The site on this target, a DUF4376 domain-containing protein from Gammaproteobacteria, poses a mixed chemical problem. Acidic side chains and loop backbone lie among aromatic and aliphatic groups, so a binder has to cover nonpolar surface while compensating polar groups for the water they lose.

Target sequence: MTATFSDIESAVEFVSSGDGMSEAYVDIQTGAIFYVDDVVEEEVPEDLYENSRYISLPGKYDLGLDKNTAIQFVAENLPAQLELAYEIFSKKGAYRRFKDFLNASDKLEAWYSYEERALRDAIIEWCQENNVPFSEAV

Starting binder sequence: GLRLRIRRAEDNLVALQERHAELQRELAAAGGRSPELKAMIEKMARRIENMKRRIAALRAELQ

Co-folded model of the target and the binder:
């Protein structure tokens, strides 16, 4: 009847990897998820694009899970270093330098846990706002 | 809600249109003789039309 949270999370990752070219739709009546990109030849419902039962799932960028997530982590966990975090994200290649910074501060594992929780929380909030039901059981 | 879904669909449409234009430039650079690029261009054109239909359906729901 409903999609599992794990399935929705996997679909969000799929959408996130596609440069705006990857799409995923959840059928809120059955919980089925349909994928569209340049490579996958998956059969999709004929009315996928018109029927309101099919909800387009967001990517991480749509959920704000980019530099804003990293800045908030630093504000909460390394507040004395917040200006440095802003400086890191002012230039290209920011995430590699950010991970190096966190590793030197012994915070890299804490960051990975934080990022995972931030993604879960953002997906839950998005589903509530968009009336997409899900089960927590896999 | 519905306004955010429309905006996201419009952003996706722009991305599809940009990729479509890029594929057409690649075909021209190949002298117009690549069946693979022609197939990709046709597939992208269908995706663009599908997204336009979705945007129209979402806008109709907004009314």
């Amino acid at each position: 009847m409903t999609a599992t949270f794990s399935d929705i999370e996997s679909a969000v990752e799929f959408v996130s990897s596609g440069d705006g070219m990857s799409e995923a739709y959840v059928d809120i009546q059955t919980g089925a998820i349909f994928y569209v990109d340049d490579v996958v030849e998956e059969e999709v419902p004929e009315d996928l694009y018109e029927n309101s039962r099919y909800i387009s799932l967001p990517g991480k960028y749509d959920l704000g899970l980019d530099k804003n997530t990293a800045i908030q982590f630093v504000a909460e966990n390394l507040p004395a270093q917040l200006e440095l975090a802003y400086e890191i994200f002012s230039k290209k290649g920011a995430y590699r330098r950010f991970k190096d910074f966190l590793n030197a501060s012994d915070k890299l594992e804490a960051w990975y846990s934080y990022e995972e929780r931030a993604l879960r929380d953002a997906i839950i909030e998005w589903c509530q706002e968009n009336n997409v039901p899900f089960s927590e059981a896999v | 809600g519905l306004r955010l879904r429309i905006r996201r669909a419009e952003d996706n449409l722009v991305a599809l249109q940009e990729r479509h234009a890029e594929l057409q430039r690649e075909l021209a650079a190949a002298g117009g003789r690549s069946p693979e690029l022609k197939a990709m261009i046709e597939k992208m054109a269908r995706r663009i039309e599908n997204m336009k239909r979705r945007i129209a359906a979402l806008r109709a729901e907004l009314q």

The starting design is a 63-residue minibinder that meets the target with two helices. Helix 1 lies against target Met21, Pro58 and Asp62, while helix 2 runs past target Asp38, Glu23, Tyr49 and Glu50. All structures and outcomes here come from computational prediction, and none has been confirmed by experiment. Each mutant is compared with the baseline, the best design up to that point.

## Mutant 1: p.Arg53Gln

The helix 2 mutation p.Arg53Gln is predicted to weaken binding. Binder Arg53 rests against target Glu50 and forms a salt bridge with it, which neutral glutamine cannot do. Loss of that charge pair is a plausible cause, although the mutant cannot be placed reliably on the target. The starting design remains the baseline.

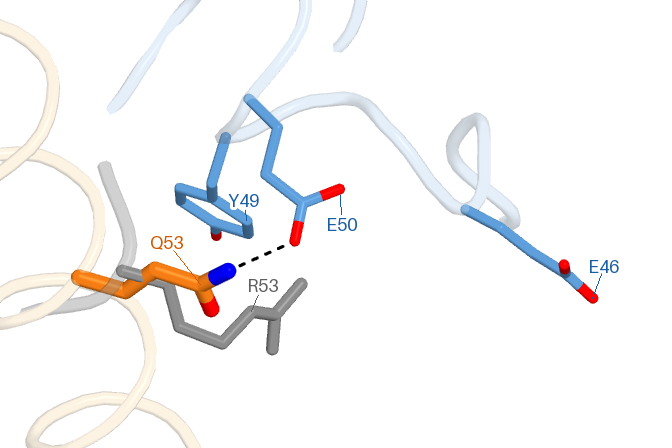
The p.Arg53Gln site, with the old side chain in gray, the new one in orange, and target Glu46, Tyr49 and Glu50 in blue. Dashes in these pictures mark polar contacts in a single prediction; the text goes by what most predictions agree on, which may be fewer bonds.

## Mutant 2: p.Ala57Phe

With p.Ala57Phe, near the end of helix 2, the binder is predicted to bind far better. Alanine only grazes target Tyr49 and Glu50, whereas phenylalanine lies along the loop of Glu50, Asn51 and Ser52, probably filling space that a methyl group leaves open. Binder Arg54 also gains a hydrogen bond to the target Leu48 backbone, while binder Met44 loses contact with target Met21. This mutant becomes the baseline.

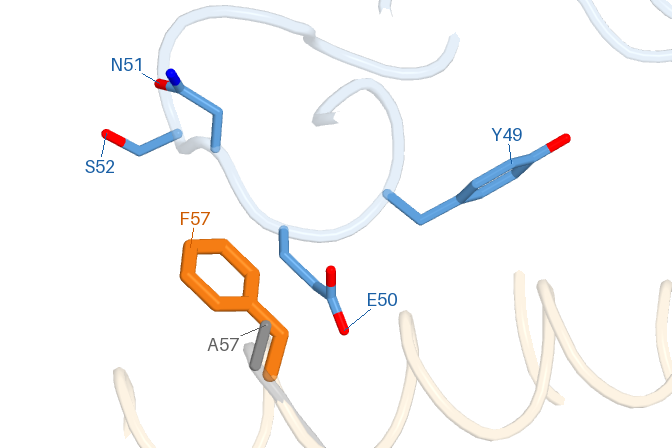
The p.Ala57Phe site beside target Tyr49, Glu50, Asn51 and Ser52.

## Mutant 3: p.Arg8Ile

In helix 1, p.Arg8Ile improves predicted binding. Isoleucine gives up the arginine's salt bridge to target Asp62, but still touches Pro58 and Asp62 and now reaches Trp126. Binder Arg5 also comes against that tryptophan. The proline and indole rings appear to reward a nonpolar partner more than the aspartate rewards a charge. The mutation is carried forward.

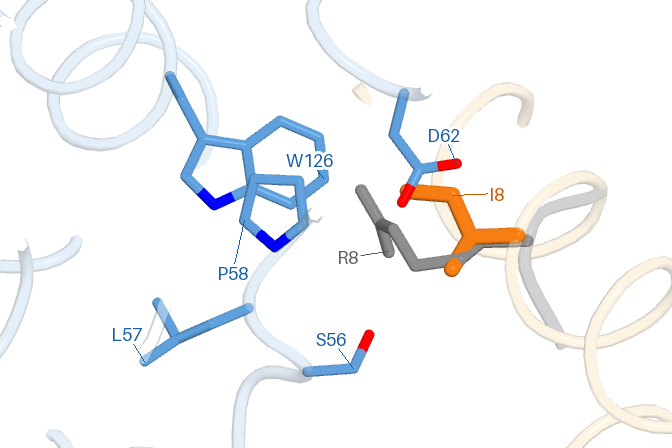
The p.Arg8Ile site with target Pro58, Asp62 and Trp126.

## Mutant 4: p.Arg47Leu

The helix 2 mutant p.Arg47Leu is much less likely to bind, by the model. Binder Arg47 forms salt bridges with target Glu23 and Asp38, donates a hydrogen bond to the Met21 backbone, and touches Val36 and Asp37. Leucine can supply none of the polar interactions, which may explain why no dependable binding geometry emerges. Arg47 stays.

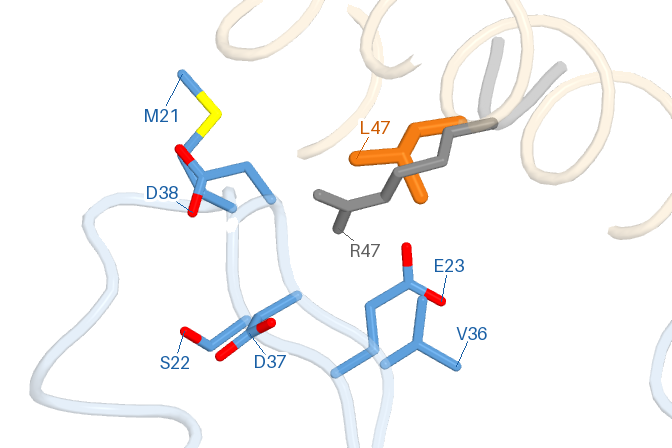
The p.Arg47Leu site among target Met21, Glu23 and Asp38.

## Mutant 5: p.Ile8His

Predicted binding is reduced by p.Ile8His in helix 1. Histidine hydrogen-bonds to target Asp62 but loses the isoleucine's packing against Pro58, Asp62 and Trp126, and binder Arg5 loses its contact with Trp126 too. As with arginine here, a polar link to the aspartate seems worth less than nonpolar coverage. The baseline keeps Ile8.

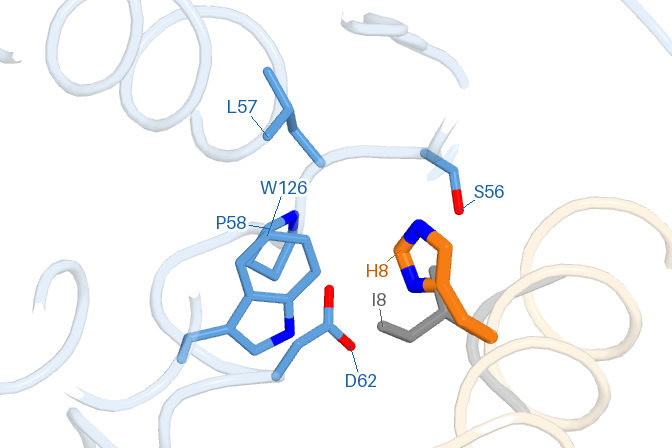
The p.Ile8His site with target Pro58, Asp62 and Trp126.

## Mutant 6: p.Arg19Tyr

Further along helix 1, p.Arg19Tyr leaves predicted binding essentially unchanged. Both side chains lean on target Met21, so the aromatic ring apparently offers nothing beyond what arginine already provides. The mutation is not adopted.

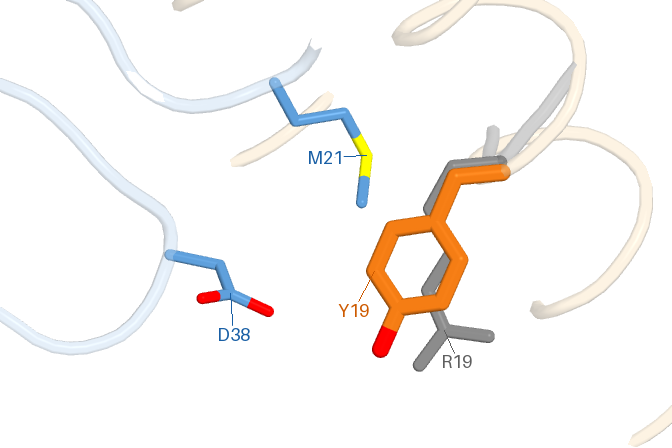
The p.Arg19Tyr site near target Met21 and Asp38.

## Mutant 7: p.Arg19Met

The p.Arg19Met mutant is predicted to bind about as well as the baseline. Methionine also preserves the contact with target Met21. Charged, aromatic and flexible nonpolar residues thus perform alike, suggesting that this contact has little chemical selectivity. Arg19 is retained.

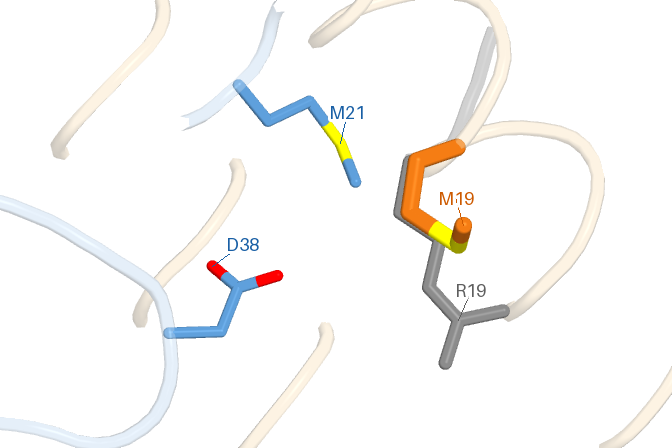
The p.Arg19Met site near target Met21 and Asp38.

## Mutant 8: p.Asn12Arg

Introducing p.Asn12Arg into helix 1 has no clear effect on predicted binding. Asparagine hydrogen-bonds to the backbone of target Gly20, whereas arginine bonds to that of Ser22 and forms a salt bridge with Asp62. Binder Ala15 meanwhile loses contact with target Gly20. The gains and losses may cancel, and the baseline stands.

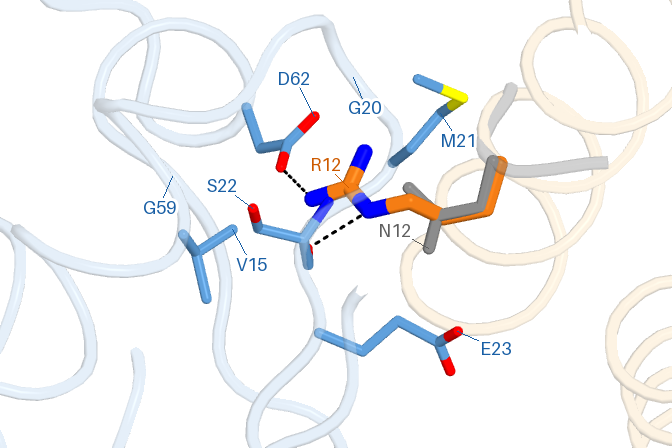
The p.Asn12Arg site with target Gly20, Ser22 and Asp62.

## Mutant 9: p.Met51Ile

Predicted binding is about the same with p.Met51Ile in helix 2. Branched isoleucine sits against target Glu23, as methionine does, so the exact shape of this side chain seems unimportant. Met51 remains.

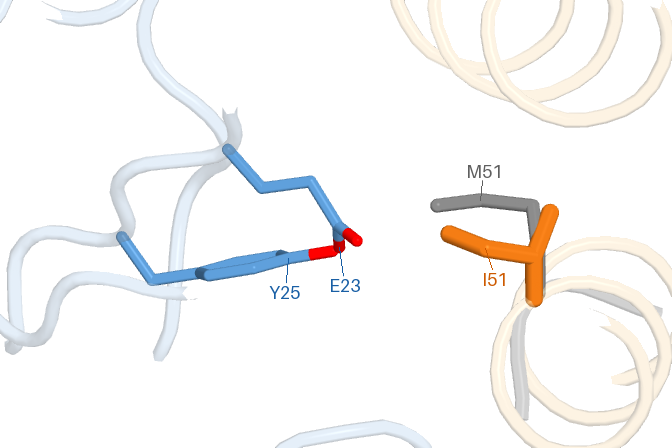
The p.Met51Ile site beside target Glu23 and Tyr25.

## Mutant 10: p.Arg47Glu

The charge reversal p.Arg47Glu is predicted to weaken binding greatly, and the model finds no trustworthy complex. In the baseline geometry, glutamate would face target Glu23 and Asp38, presumably turning attraction into repulsion. Its carboxylate also cannot donate the hydrogen bond to the target Met21 backbone. The mutation is discarded.

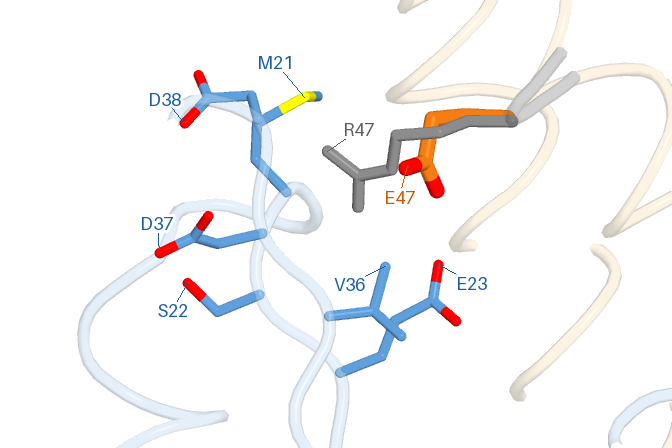
The p.Arg47Glu site among target Met21, Glu23 and Asp38.

## Mutant 11: p.Arg5Thr

Near the start of helix 1, p.Arg5Thr leaves the binder about as likely to bind, by the model. Arginine lies against target Ile55 and Trp126, while the shorter threonine only skims Ser56 and Asn130. Binder Arg54 gains a hydrogen bond to target Ser56. Either this compensates or the Arg5 contacts contribute little. The baseline is kept.

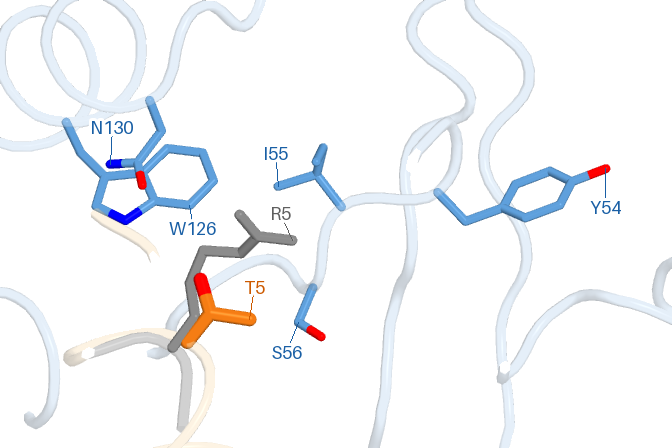
The p.Arg5Thr site with target Ile55, Ser56, Trp126 and Asn130.

## Mutant 12: p.Phe57Arg

The p.Phe57Arg mutant is predicted to bind far worse. Arginine hydrogen-bonds to the backbone of target Tyr49 and Glu50 and still touches Glu50, but no longer covers Asn51 and Ser52. Other helix 2 contacts lapse as well: the Arg47 salt bridge to target Asp38, Arg53 packing against target Glu50, and the Arg54 hydrogen bond to the target Tyr54 backbone. The phenyl ring may therefore help seat the whole helix, and it is retained.

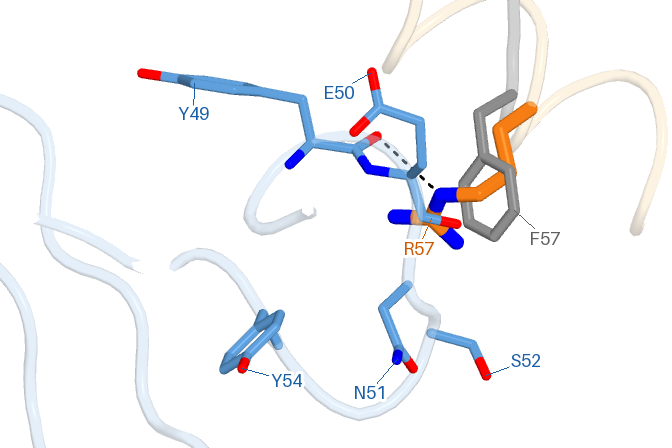
The p.Phe57Arg site beside target Tyr49, Glu50, Asn51 and Ser52.

## Mutant 13: p.Arg54Trp

In helix 2, p.Arg54Trp sharply reduces predicted binding. Binder Arg54 lies against target Tyr25 and Tyr49 and hydrogen-bonds to the Tyr54 backbone. A rigid, bulky indole probably cannot reproduce this combination of reach and bonding, though the mutant's placement is too uncertain to show its contacts. Arg54 stays.

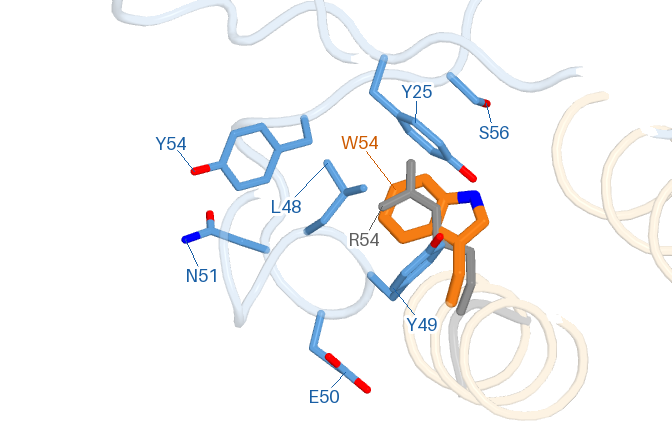
The p.Arg54Trp mutant laid onto the baseline pose, with target Tyr25, Tyr49 and Tyr54.

## Mutant 14: p.Lys43Arg

With p.Lys43Arg in helix 2, predicted binding is effectively unchanged. Lysine touches target Asp38 and hydrogen-bonds to the backbone of Asp37 and Asp38, while arginine bonds to the backbone of Asp37 and Val40. This acidic loop seems to accept either positively charged donor. The baseline keeps Lys43.

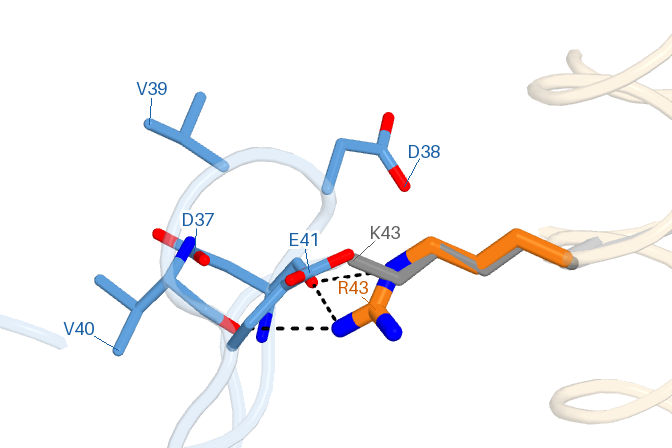
The p.Lys43Arg site along the target loop from Asp37 to Glu41.

## Mutant 15: p.Met51Ala

The p.Met51Ala mutation is predicted neither to strengthen nor to weaken binding appreciably. Alanine makes no persistent contact with the target, and binder Asn12 now touches target Glu23, the methionine's former partner. Together with the isoleucine result, this suggests that Met51 is dispensable. The baseline does not change.

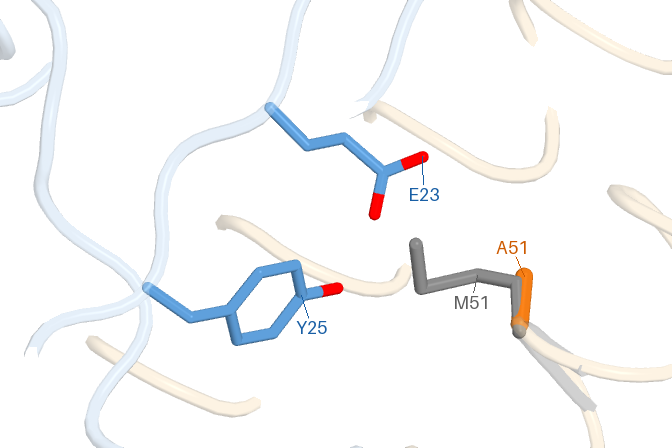
The p.Met51Ala site beside target Glu23 and Tyr25.

## Mutant 16: p.Arg47Lys

With p.Arg47Lys, the binder is far less likely to bind, by the model, and has no well-defined position on the target. Lysine preserves the charge yet fares poorly, as leucine and glutamate do. The likely requirement is arginine's broad guanidinium group, which can engage target Glu23, Asp38 and the Met21 backbone together. Arg47 is kept.

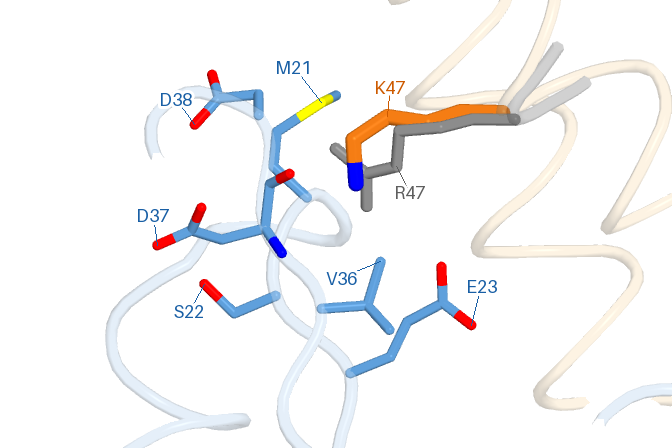
The p.Arg47Lys site among target Met21, Glu23 and Asp38.

## Mutant 17: p.Leu16Phe

The helix 1 mutation p.Leu16Phe is predicted to strengthen binding. Leucine touches only target Met21, whereas phenylalanine spans Met21 and Glu23, and binder Met44 regains its contact with Met21. The larger, flat ring plausibly completes the packing around the target methionine. This mutant becomes the baseline.

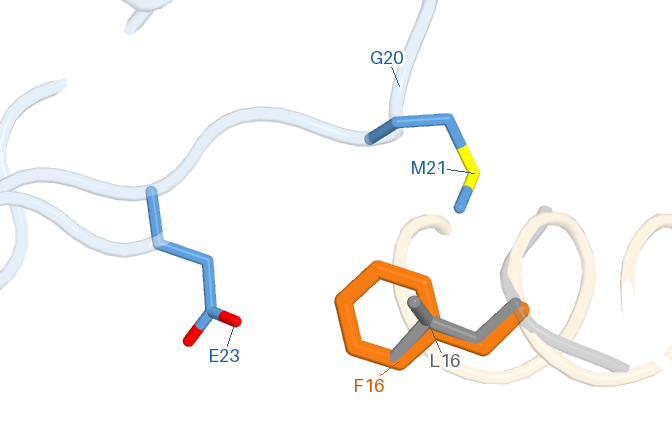
The p.Leu16Phe site with target Gly20, Met21 and Glu23.

## Mutant 18: p.Met40Gln

Predicted binding holds steady with p.Met40Gln in helix 2. Neither side chain makes a lasting contact with the target, consistent with a position outside the interface. The mutation is not carried forward.

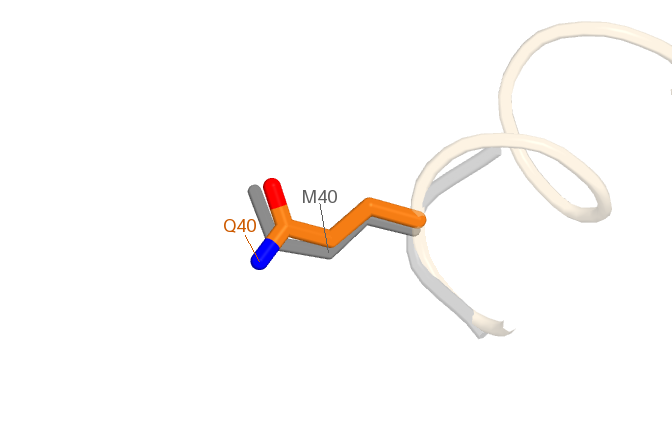
The p.Met40Gln site, with no target residue close enough to be drawn.

## Mutant 19: p.Asn50Tyr

The helix 2 mutant p.Asn50Tyr is predicted to bind much worse. Both residues touch target Tyr49, so the local contacts do not explain the drop. On helix 1, binder Leu4 and Arg5 lose contact with target Trp126, and Arg5 loses a hydrogen bond to target Asn130. The larger ring may shift the binder as a whole. Asn50 remains.

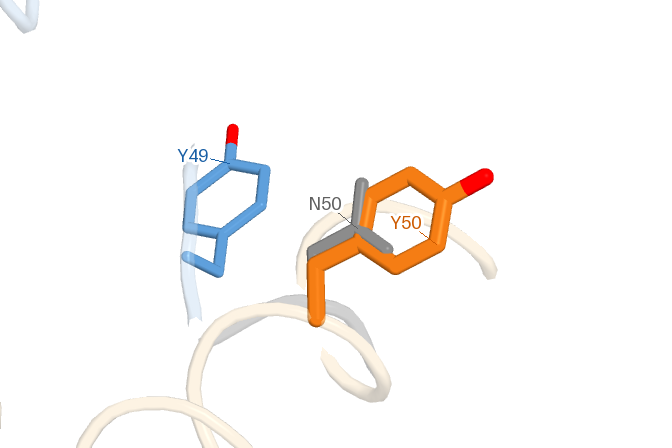
The p.Asn50Tyr site beside target Tyr49.

## The final design and the target's preferences

The best design combines p.Arg8Ile, p.Leu16Phe and p.Ala57Phe. It is predicted to bind far better than the starting design, and its interface is modelled with confidence.

Final binder sequence: GLRLRIRIAEDNLVAFQERHAELQRELAAAGGRSPELKAMIEKMARRIENMKRRIAFLRAELQ

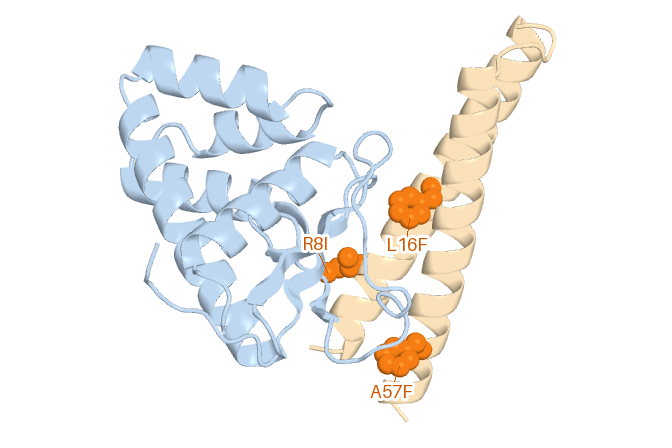
The final complex, with the target in pale blue, the binder in pale orange, and side chains that differ from the start as orange spheres.

The predictions favor a binder with precisely placed arginines on helix 2. Arg47 joins target Glu23, Asp38 and the Met21 backbone, and even lysine does not replace it. Arg54 lies against target Tyr25 and Tyr49 while bonding to backbone, and Arg53 appears to make a smaller contribution through target Glu50.

Around these polar contacts, the predictions favor nonpolar side chains: phenylalanine at binder position 57 on the target loop from Glu50 to Ser52, isoleucine at 8 against target Pro58 and Trp126, and phenylalanine at 16 over target Met21 and Glu23. Binder positions 5, 12, 19, 40, 43 and 51 tolerate the substitutions tried, without clear gain.

The predictions disfavor replacing Arg47, neutralizing Arg53, and placing large aromatic residues at binder positions 50 or 54. They also disfavor exchanging nonpolar packing at 8 or 57 for polar bonds, even on a surface this acidic.